Nanobody replacements against 6-carboxy-5,6,7,8-tetrahydropterin synthase

The target is bacterial 6-carboxy-5,6,7,8-tetrahydropterin synthase.

Target sequence: MDVTKTYEFSAAHRLHAPGLDDAENLRVFGKCNNPAGHGHNYVLEVTVRGPLSVSGEVLPLAELDRIVNAEVVDRWDHRNLNEDLDEFRGVNPTAEEIARVAWGRIAPGVSAASGDAVLHRVKLRETARNHVEYFGEESS

Starting nanobody, numbered sequentially along the chain: QVQLVESGGGLVRTGGSLRLSCAASGSTSNIYYWKWYRQAPGLQREWIATITSDGETRYASSVEGRFTGSRENEETVYLYLNNLEPEDTAVYYCEVGFKYRGPSYWGQGTQVTVSS

Predicted complex (target, then binder):
Amino acid sequence: MDVTKTYEFSAAHRLHAPGLDDAENLRVFGKCNNPAGHGHNYVLEVTVRGPLSVSGEVLPLAELDRIVNAEVVDRWDHRNLNEDLDEFRGVNPTAEEIARVAWGRIAPGVSAASGDAVLHRVKLRETARNHVEYFGEESS
Amino acid sequence: QVQLVESGGGLVRTGGSLRLSCAASGSTSNIYYWKWYRQAPGLQREWIATITSDGETRYASSVEGRFTGSRENEETVYLYLNNLEPEDTAVYYCEVGFKYRGPSYWGQGTQVTVSS
Repeated sequence: MDVTKTYEFSAAHRLHAPGLDDAENLRVFGKCNNPAGHGHNYVLEVTVRGPLSVSGEVLPLAELDRIVNAEVVDRWDHRNLNEDLDEFRGVNPTAEEIARVAWGRIAPGVSAASGDAVLHRVKLRETARNHVEYFGEESS
Repeated sequence: QVQLVESGGGLVRTGGSLRLSCAASGSTSNIYYWKWYRQAPGLQREWIATITSDGETRYASSVEGRFTGSRENEETVYLYLNNLEPEDTAVYYCEVGFKYRGPSYWGQGTQVTVSS
């Protein structure tokens, strides 16, 4: 059984690769390389998968809300991802990397709060036309 | 790499007690949770206990009041099985998970057999 909840937060970021010089960063990232940054209203979908408990739930939604709000939504909202948050230190906060970081912060809490439920998917919508889905990756 | 070894299983009479242990080795820094599961022949695996790194414990209703989890140190947890019943006969597994990295890890299990 899959259960999905949707969350929203607003954050600013800059796309800049330290291994590229300024001209190459501007060429690769364009307007997103602006040193002042820019913002998005992100939509985050979080899907948990597992069997139904005796209460008929995969995971109590209040527990999922607590985890997602504490680890991502309340922490990142109205923040600059590059400047204000340690989890993005050394990370170019593309939509892909933002989704991976969100997964890493949410998944352990889901596993700790549940018997057999796991985080299944993080979907991050950056614009009306851009989204990323991340299903986790197995450690090698 | 992380390896887990469960131990402490055995044959015990109804009403008896055992202490299971789960010991992790390898890259074990920042373990976030330990979980205990069991699987009887022909049945689905059943979650029975969770121990988090902050010491919080949770139990399945089937074992609450009889089983107690505790953490010995950063790499080892115990599960105390008390007032055992024949229905508790199973292979007992532990799982460890880490905050902010990778998939979880599992042991190979330890057999618990409860005779009447």

Every structure and outcome here comes from computation, and no affinity has been measured.

The first variant carries G102T in the binder's CDR3, and predicted binding is about the same. Neither glycine nor threonine holds a steady contact with the target, so the small branched side chain seems to be tolerated without adding anything. The starting sequence remains the working design.

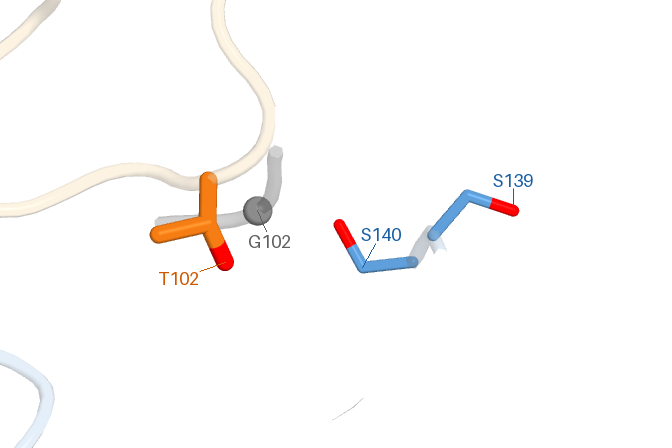
G102T near target S139 and S140, with the old side chain in gray, the new one in orange and target residues in blue. Dashes in these pictures mark polar contacts in a single prediction; a bond that most other predictions lack is treated as absent in the text.

With Y100S, also in CDR3, predicted binding is far weaker. The tyrosine hydrogen bonds to target E71 and R105 and lies against R105, whereas the serine variant cannot be placed on the target with confidence. Serine keeps a hydroxyl, but it is probably too short to reach those partners, and it has no ring to lay along the arginine. Y100 stays.

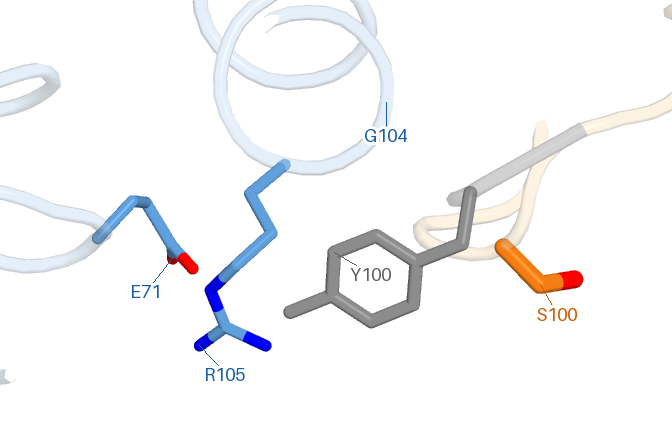
Position 100 for Y100S, with target E71, G104 and R105.

P103R, further along CDR3, makes predicted binding stronger. The proline has no lasting contact, while the arginine rests against target S140. Nearby, the backbone of binder G102 gains a hydrogen bond to target W103. In CDR1, Y33 now touches target P108 and K35 touches target G115, although binder Y100 loses its hydrogen bonds to E71 and R105. Proline restricts the backbone, so removing it may let the loop settle differently, and that could matter more than the arginine's own contact. R103 joins the working design.

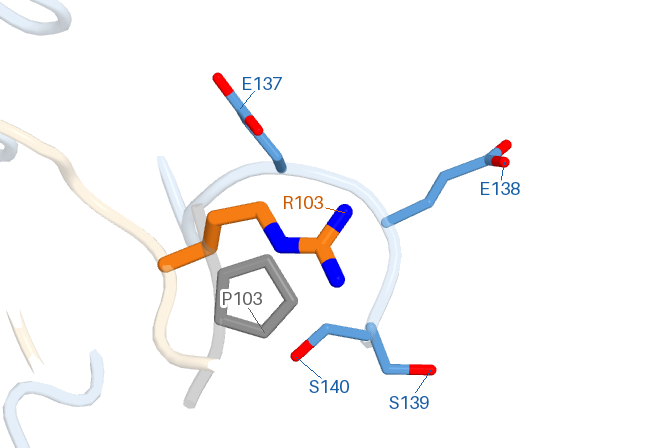
P103R alongside target E137, E138, S139 and S140.

Next is G102D, for which predicted binding is weaker. The aspartate hydrogen bonds to target Y134, but the glycine's backbone bond to target W103 is gone, and the new carboxylate sits close to target E137. Binder K35 also shifts its packing from G115 to S111. Since neutral threonine was tolerated here, albeit before P103R, repulsion between the acids is a likelier explanation than the mere presence of a side chain. The glycine is kept.

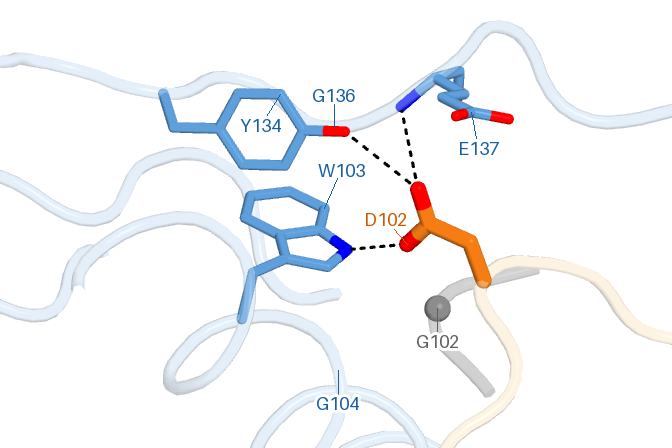
G102D among target W103, G104, Y134, G136 and E137.

Predicted binding is weaker with E56Y in CDR2. Neither side chain makes a steady contact with the target. Elsewhere, binder T50 comes against target A112 while binder R58 loses its packing with A113. These small shifts do not really explain the result, and E56 is retained.

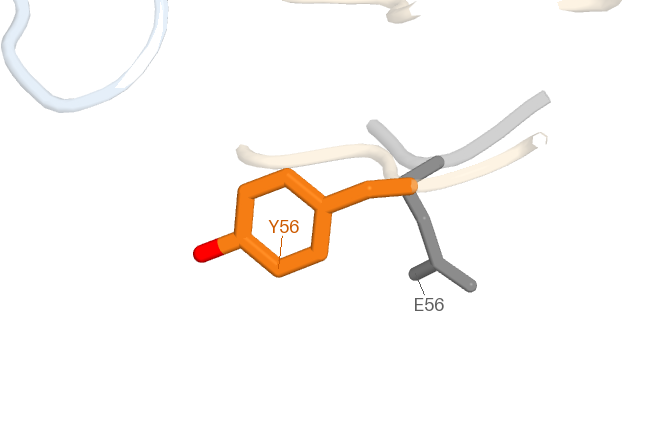
E56Y, with no target residue close enough to be drawn.

R101G in CDR3 gives weaker predicted binding. The arginine only grazes target G104 and P108, and the glycine has no stable contact, but the effects spread. Binder Y33 loses P108, K35 loses its packing with G115, and R58 gives up its hydrogen bond to the A113 backbone and ends up near the like charge of target R66. Binder T50 does gain contact with A112. A glycine next to G102 may leave the loop too flexible to hold the surrounding interface in place. The working design keeps R101.

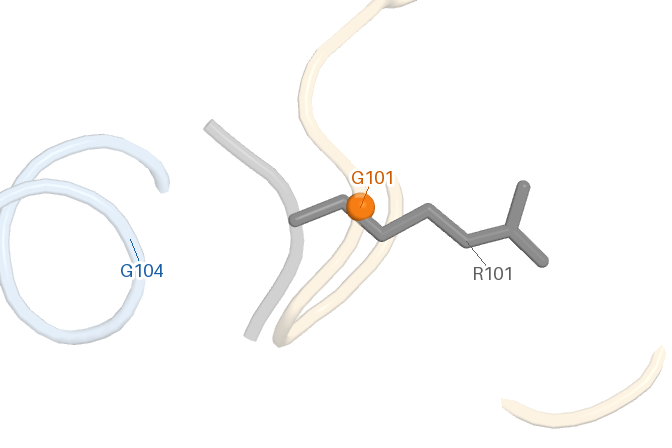
R101G beside target G104.

R58N in CDR2 leaves predicted binding essentially unchanged. The arginine lies against target A113 and hydrogen bonds to its backbone, while the shorter asparagine makes no steady contact. Binder K35 also loses its packing with G115. Evidently a contact can look useful in a model and still contribute little overall. With nothing gained, R58 stays.

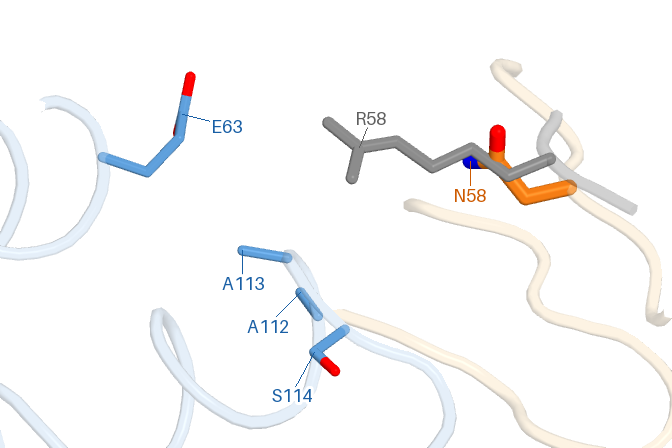
R58N with target E63, A112, A113 and S114.

For K35S in CDR1, predicted binding is far weaker. The lysine hydrogen bonds to the backbone of target S111, S114 and G115, where a helix ends and turns into a loop. The end of a helix exposes carbonyl oxygens, which suit a positively charged amino group on a long side chain. Serine has neither the reach nor the charge, and no reliable binding arrangement emerges for this variant. K35 is retained.

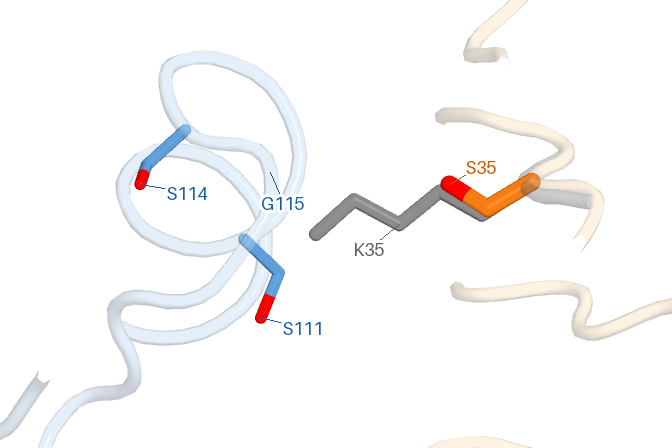
K35S laid onto the earlier design's pose, with target S111, S114 and G115.

Predicted binding holds about level with R103H. The arginine's contact with target S140 gives way to a hydrogen bond from histidine to target E137, and binder R58 loses its packing with A113. Histidine is mostly uncharged at neutral pH, so a full positive charge does not seem necessary here. That fits the idea that P103R helped largely by removing proline. The working design is unchanged.

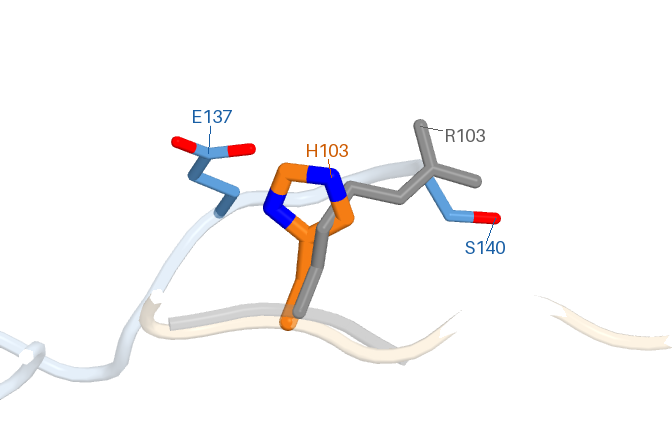
R103H near target E137 and S140.

R58T also makes no real difference to predicted binding. Like asparagine, threonine fails to reproduce the arginine's hydrogen bond and packing at target A113, and binder K35 again loses its packing with G115. Position 58 appears to accept short polar side chains, branched or not. The arginine is carried forward.

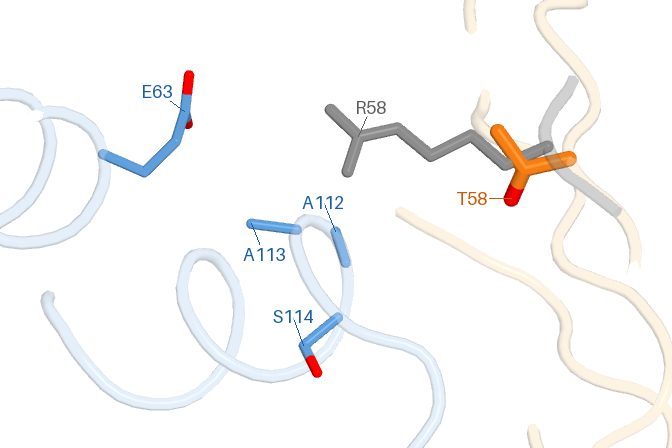
R58T with target E63, A112, A113 and S114.

K35L makes predicted binding far weaker. Leucine offers more hydrocarbon than serine, but its side chain cannot donate hydrogen bonds to the backbone of target S111, S114 and G115, and the modelled complex has no trustworthy orientation. This suggests that the lysine's charged tip matters and that nonpolar bulk cannot stand in for it. The lysine stays.

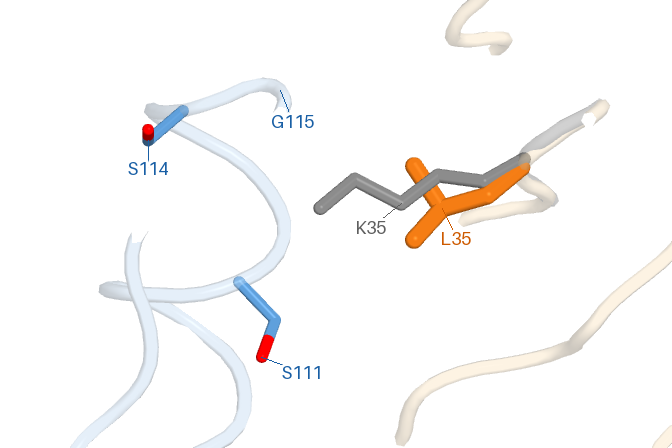
K35L superposed on the earlier design's pose, beside target S111, S114 and G115.

With Y100H, predicted binding is stronger. In the working design, the tyrosine lies against target R105 but no longer hydrogen bonds to E71. Histidine keeps the R105 contact and restores a bond to E71, and binder R101 gains a backbone-to-backbone hydrogen bond with target G104. The smaller ring probably puts a donor at a better distance from the glutamate while still offering the flat surface that serine lacks. The working design now carries H100 and R103.

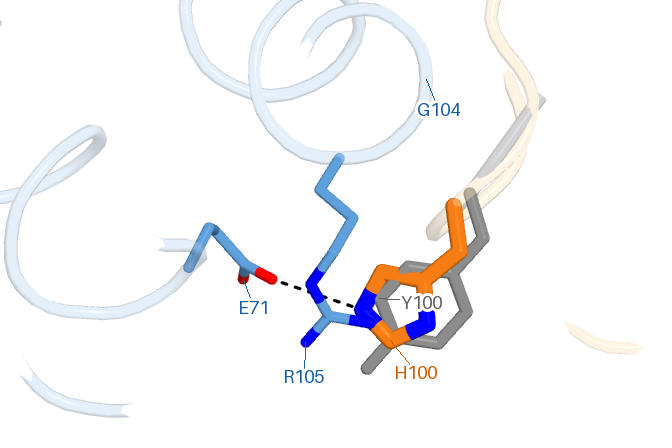
Y100H with target E71, G104 and R105.

Predicted binding is far weaker for K35Y. The lysine's bonds to the backbone of target S111, S114 and G115 have no dependable counterpart, because this variant cannot be positioned with confidence. Tyrosine is long and can donate a hydrogen bond, but it is rigid, bulky and neutral. Taken with serine and leucine, it points to a need for a slender, flexible side chain with a positive tip. K35 remains.

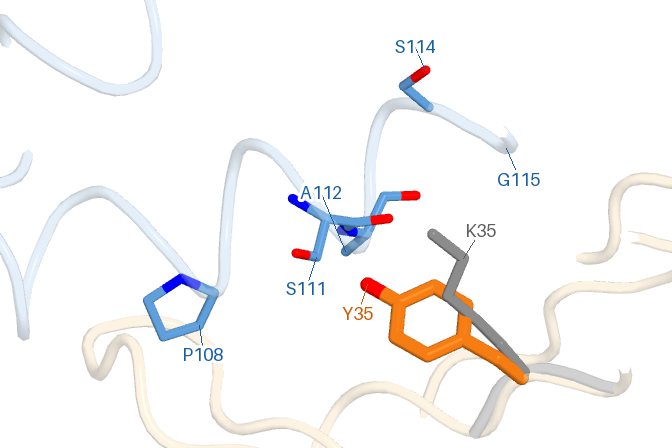
K35Y laid onto the earlier design's pose, with target P108, S111, A112, S114 and G115.

The next variant combines T52L in CDR2 with H100Y and S104T in CDR3, and its predicted binding is weaker. Binder L52 sits against target A112, which the threonine only brushed, and T104 lightly touches target S139 and S140, where the serine had no steady contact. Tyrosine at 100 keeps R105 but loses the hydrogen bond to E71, and binder K35 loses its packing with G115. The earlier comparison of tyrosine and histidine makes H100Y a plausible cause, though the other replacements cannot be judged separately. None is adopted.

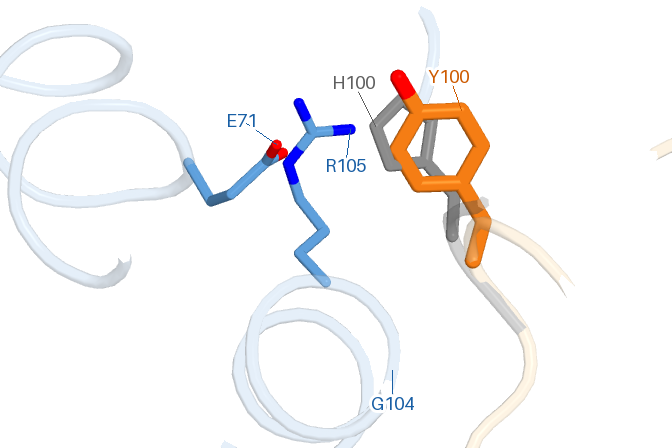
H100Y with target E71, G104 and R105.

H100W, R101H and R103Y together, all in CDR3, yield weaker predicted binding. Tryptophan lies against target R105 but does not hydrogen bond to E71. Binder H101 preserves the backbone bond to target G104, and Y103 both touches and hydrogen bonds to target E137, whereas the arginine in the working design only skims E138. Losing the E71 bond may outweigh the new contact, but the replacements were made together, so that is only an inference. The working design stays as it is.

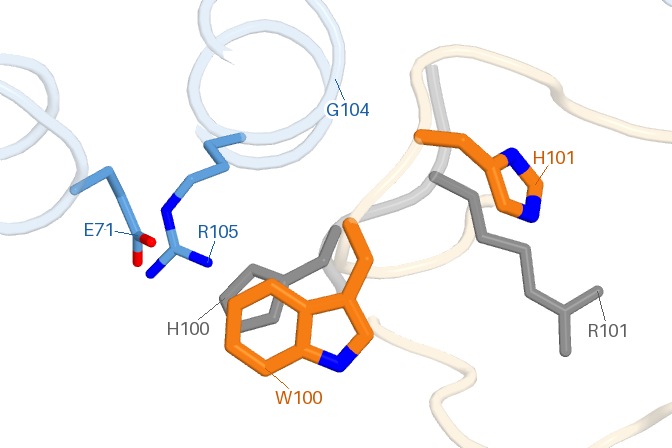
H100W and R101H with target E71, G104 and R105.

For R103N, predicted binding is much the same. A glancing contact with target E138 is exchanged for an equally light one with E137. Arginine, histidine and asparagine all perform similarly here, which suggests that no particular side chain contact is needed at 103. The arginine is kept.

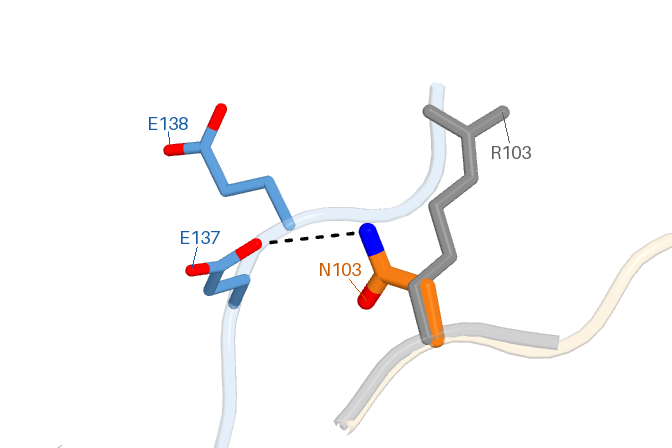
R103N beside target E137 and E138.

Combining Y32V in CDR1 with F98L and R101Q in CDR3 makes predicted binding stronger. Valine keeps the tyrosine's contact with target P108 but gives up A112. Leucine, like phenylalanine, just grazes P108. Glutamine retains the backbone bond to target G104, which does not require an arginine side chain. Elsewhere, framework residue W47 gains contact with target D116, and binder T50 forms a hydrogen bond to the S114 backbone, while K35 loses its own bond to S114 and its packing with G115. The smaller side chains may let the binder seat a little differently, but no single replacement can be credited. All three enter the working design.

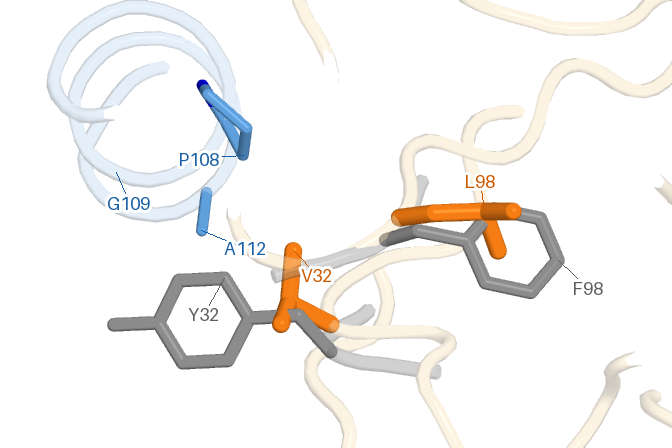
Y32V and F98L with target P108, G109 and A112.

This is the best design overall, carrying Y32V, F98L, Y100H, R101Q and P103R. Its predicted binding is far stronger than that of the starting nanobody, and the modelled interface is moderately confident.

Final sequence: QVQLVESGGGLVRTGGSLRLSCAASGSTSNIVYWKWYRQAPGLQREWIATITSDGETRYASSVEGRFTGSRENEETVYLYLNNLEPEDTAVYYCEVGLKHQGRSYWGQGTQVTVSS

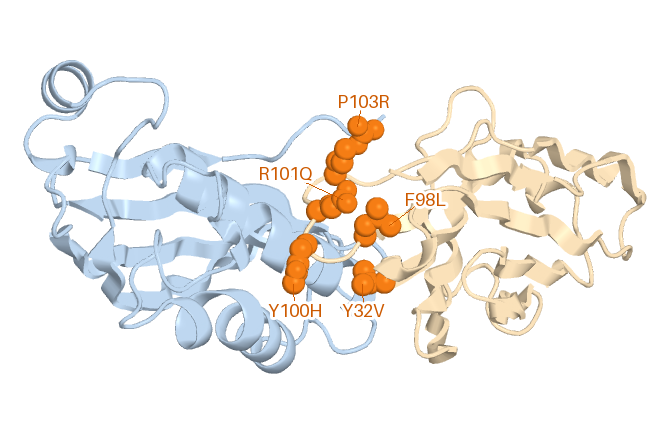
The whole final complex, with the target in pale blue, the binder in pale orange and side chains that differ from the start as orange spheres.

Above all, the predictions favor lysine at binder position 35, where it bonds to the target backbone at S111 and G115, and a compact ring at 100 that can lie against target R105 while hydrogen bonding to E71. Histidine does that best of the residues tried. The backbone of binder 101 and 102 bonds to target G104 and W103, and the favored design has glutamine and glycine there.

Around these anchors, binder V32 and Y33 cover the small, largely nonpolar helix face formed by target P108, S111 and A112. Binder W47 rests against target G115 and D116, and T50 bonds to the S114 backbone. These contacts are part of the favored model, but their individual value is untested. Positions 58 and 103 are more forgiving and accept several polar side chains.

The predictions argue against serine, leucine or tyrosine at 35, serine at 100, glycine at 101, an acid at 102 near target E137, proline at 103 and, for unclear reasons, tyrosine at 56. Larger rings at 100 that miss E71 also look less suitable, although tryptophan was tried only alongside other replacements.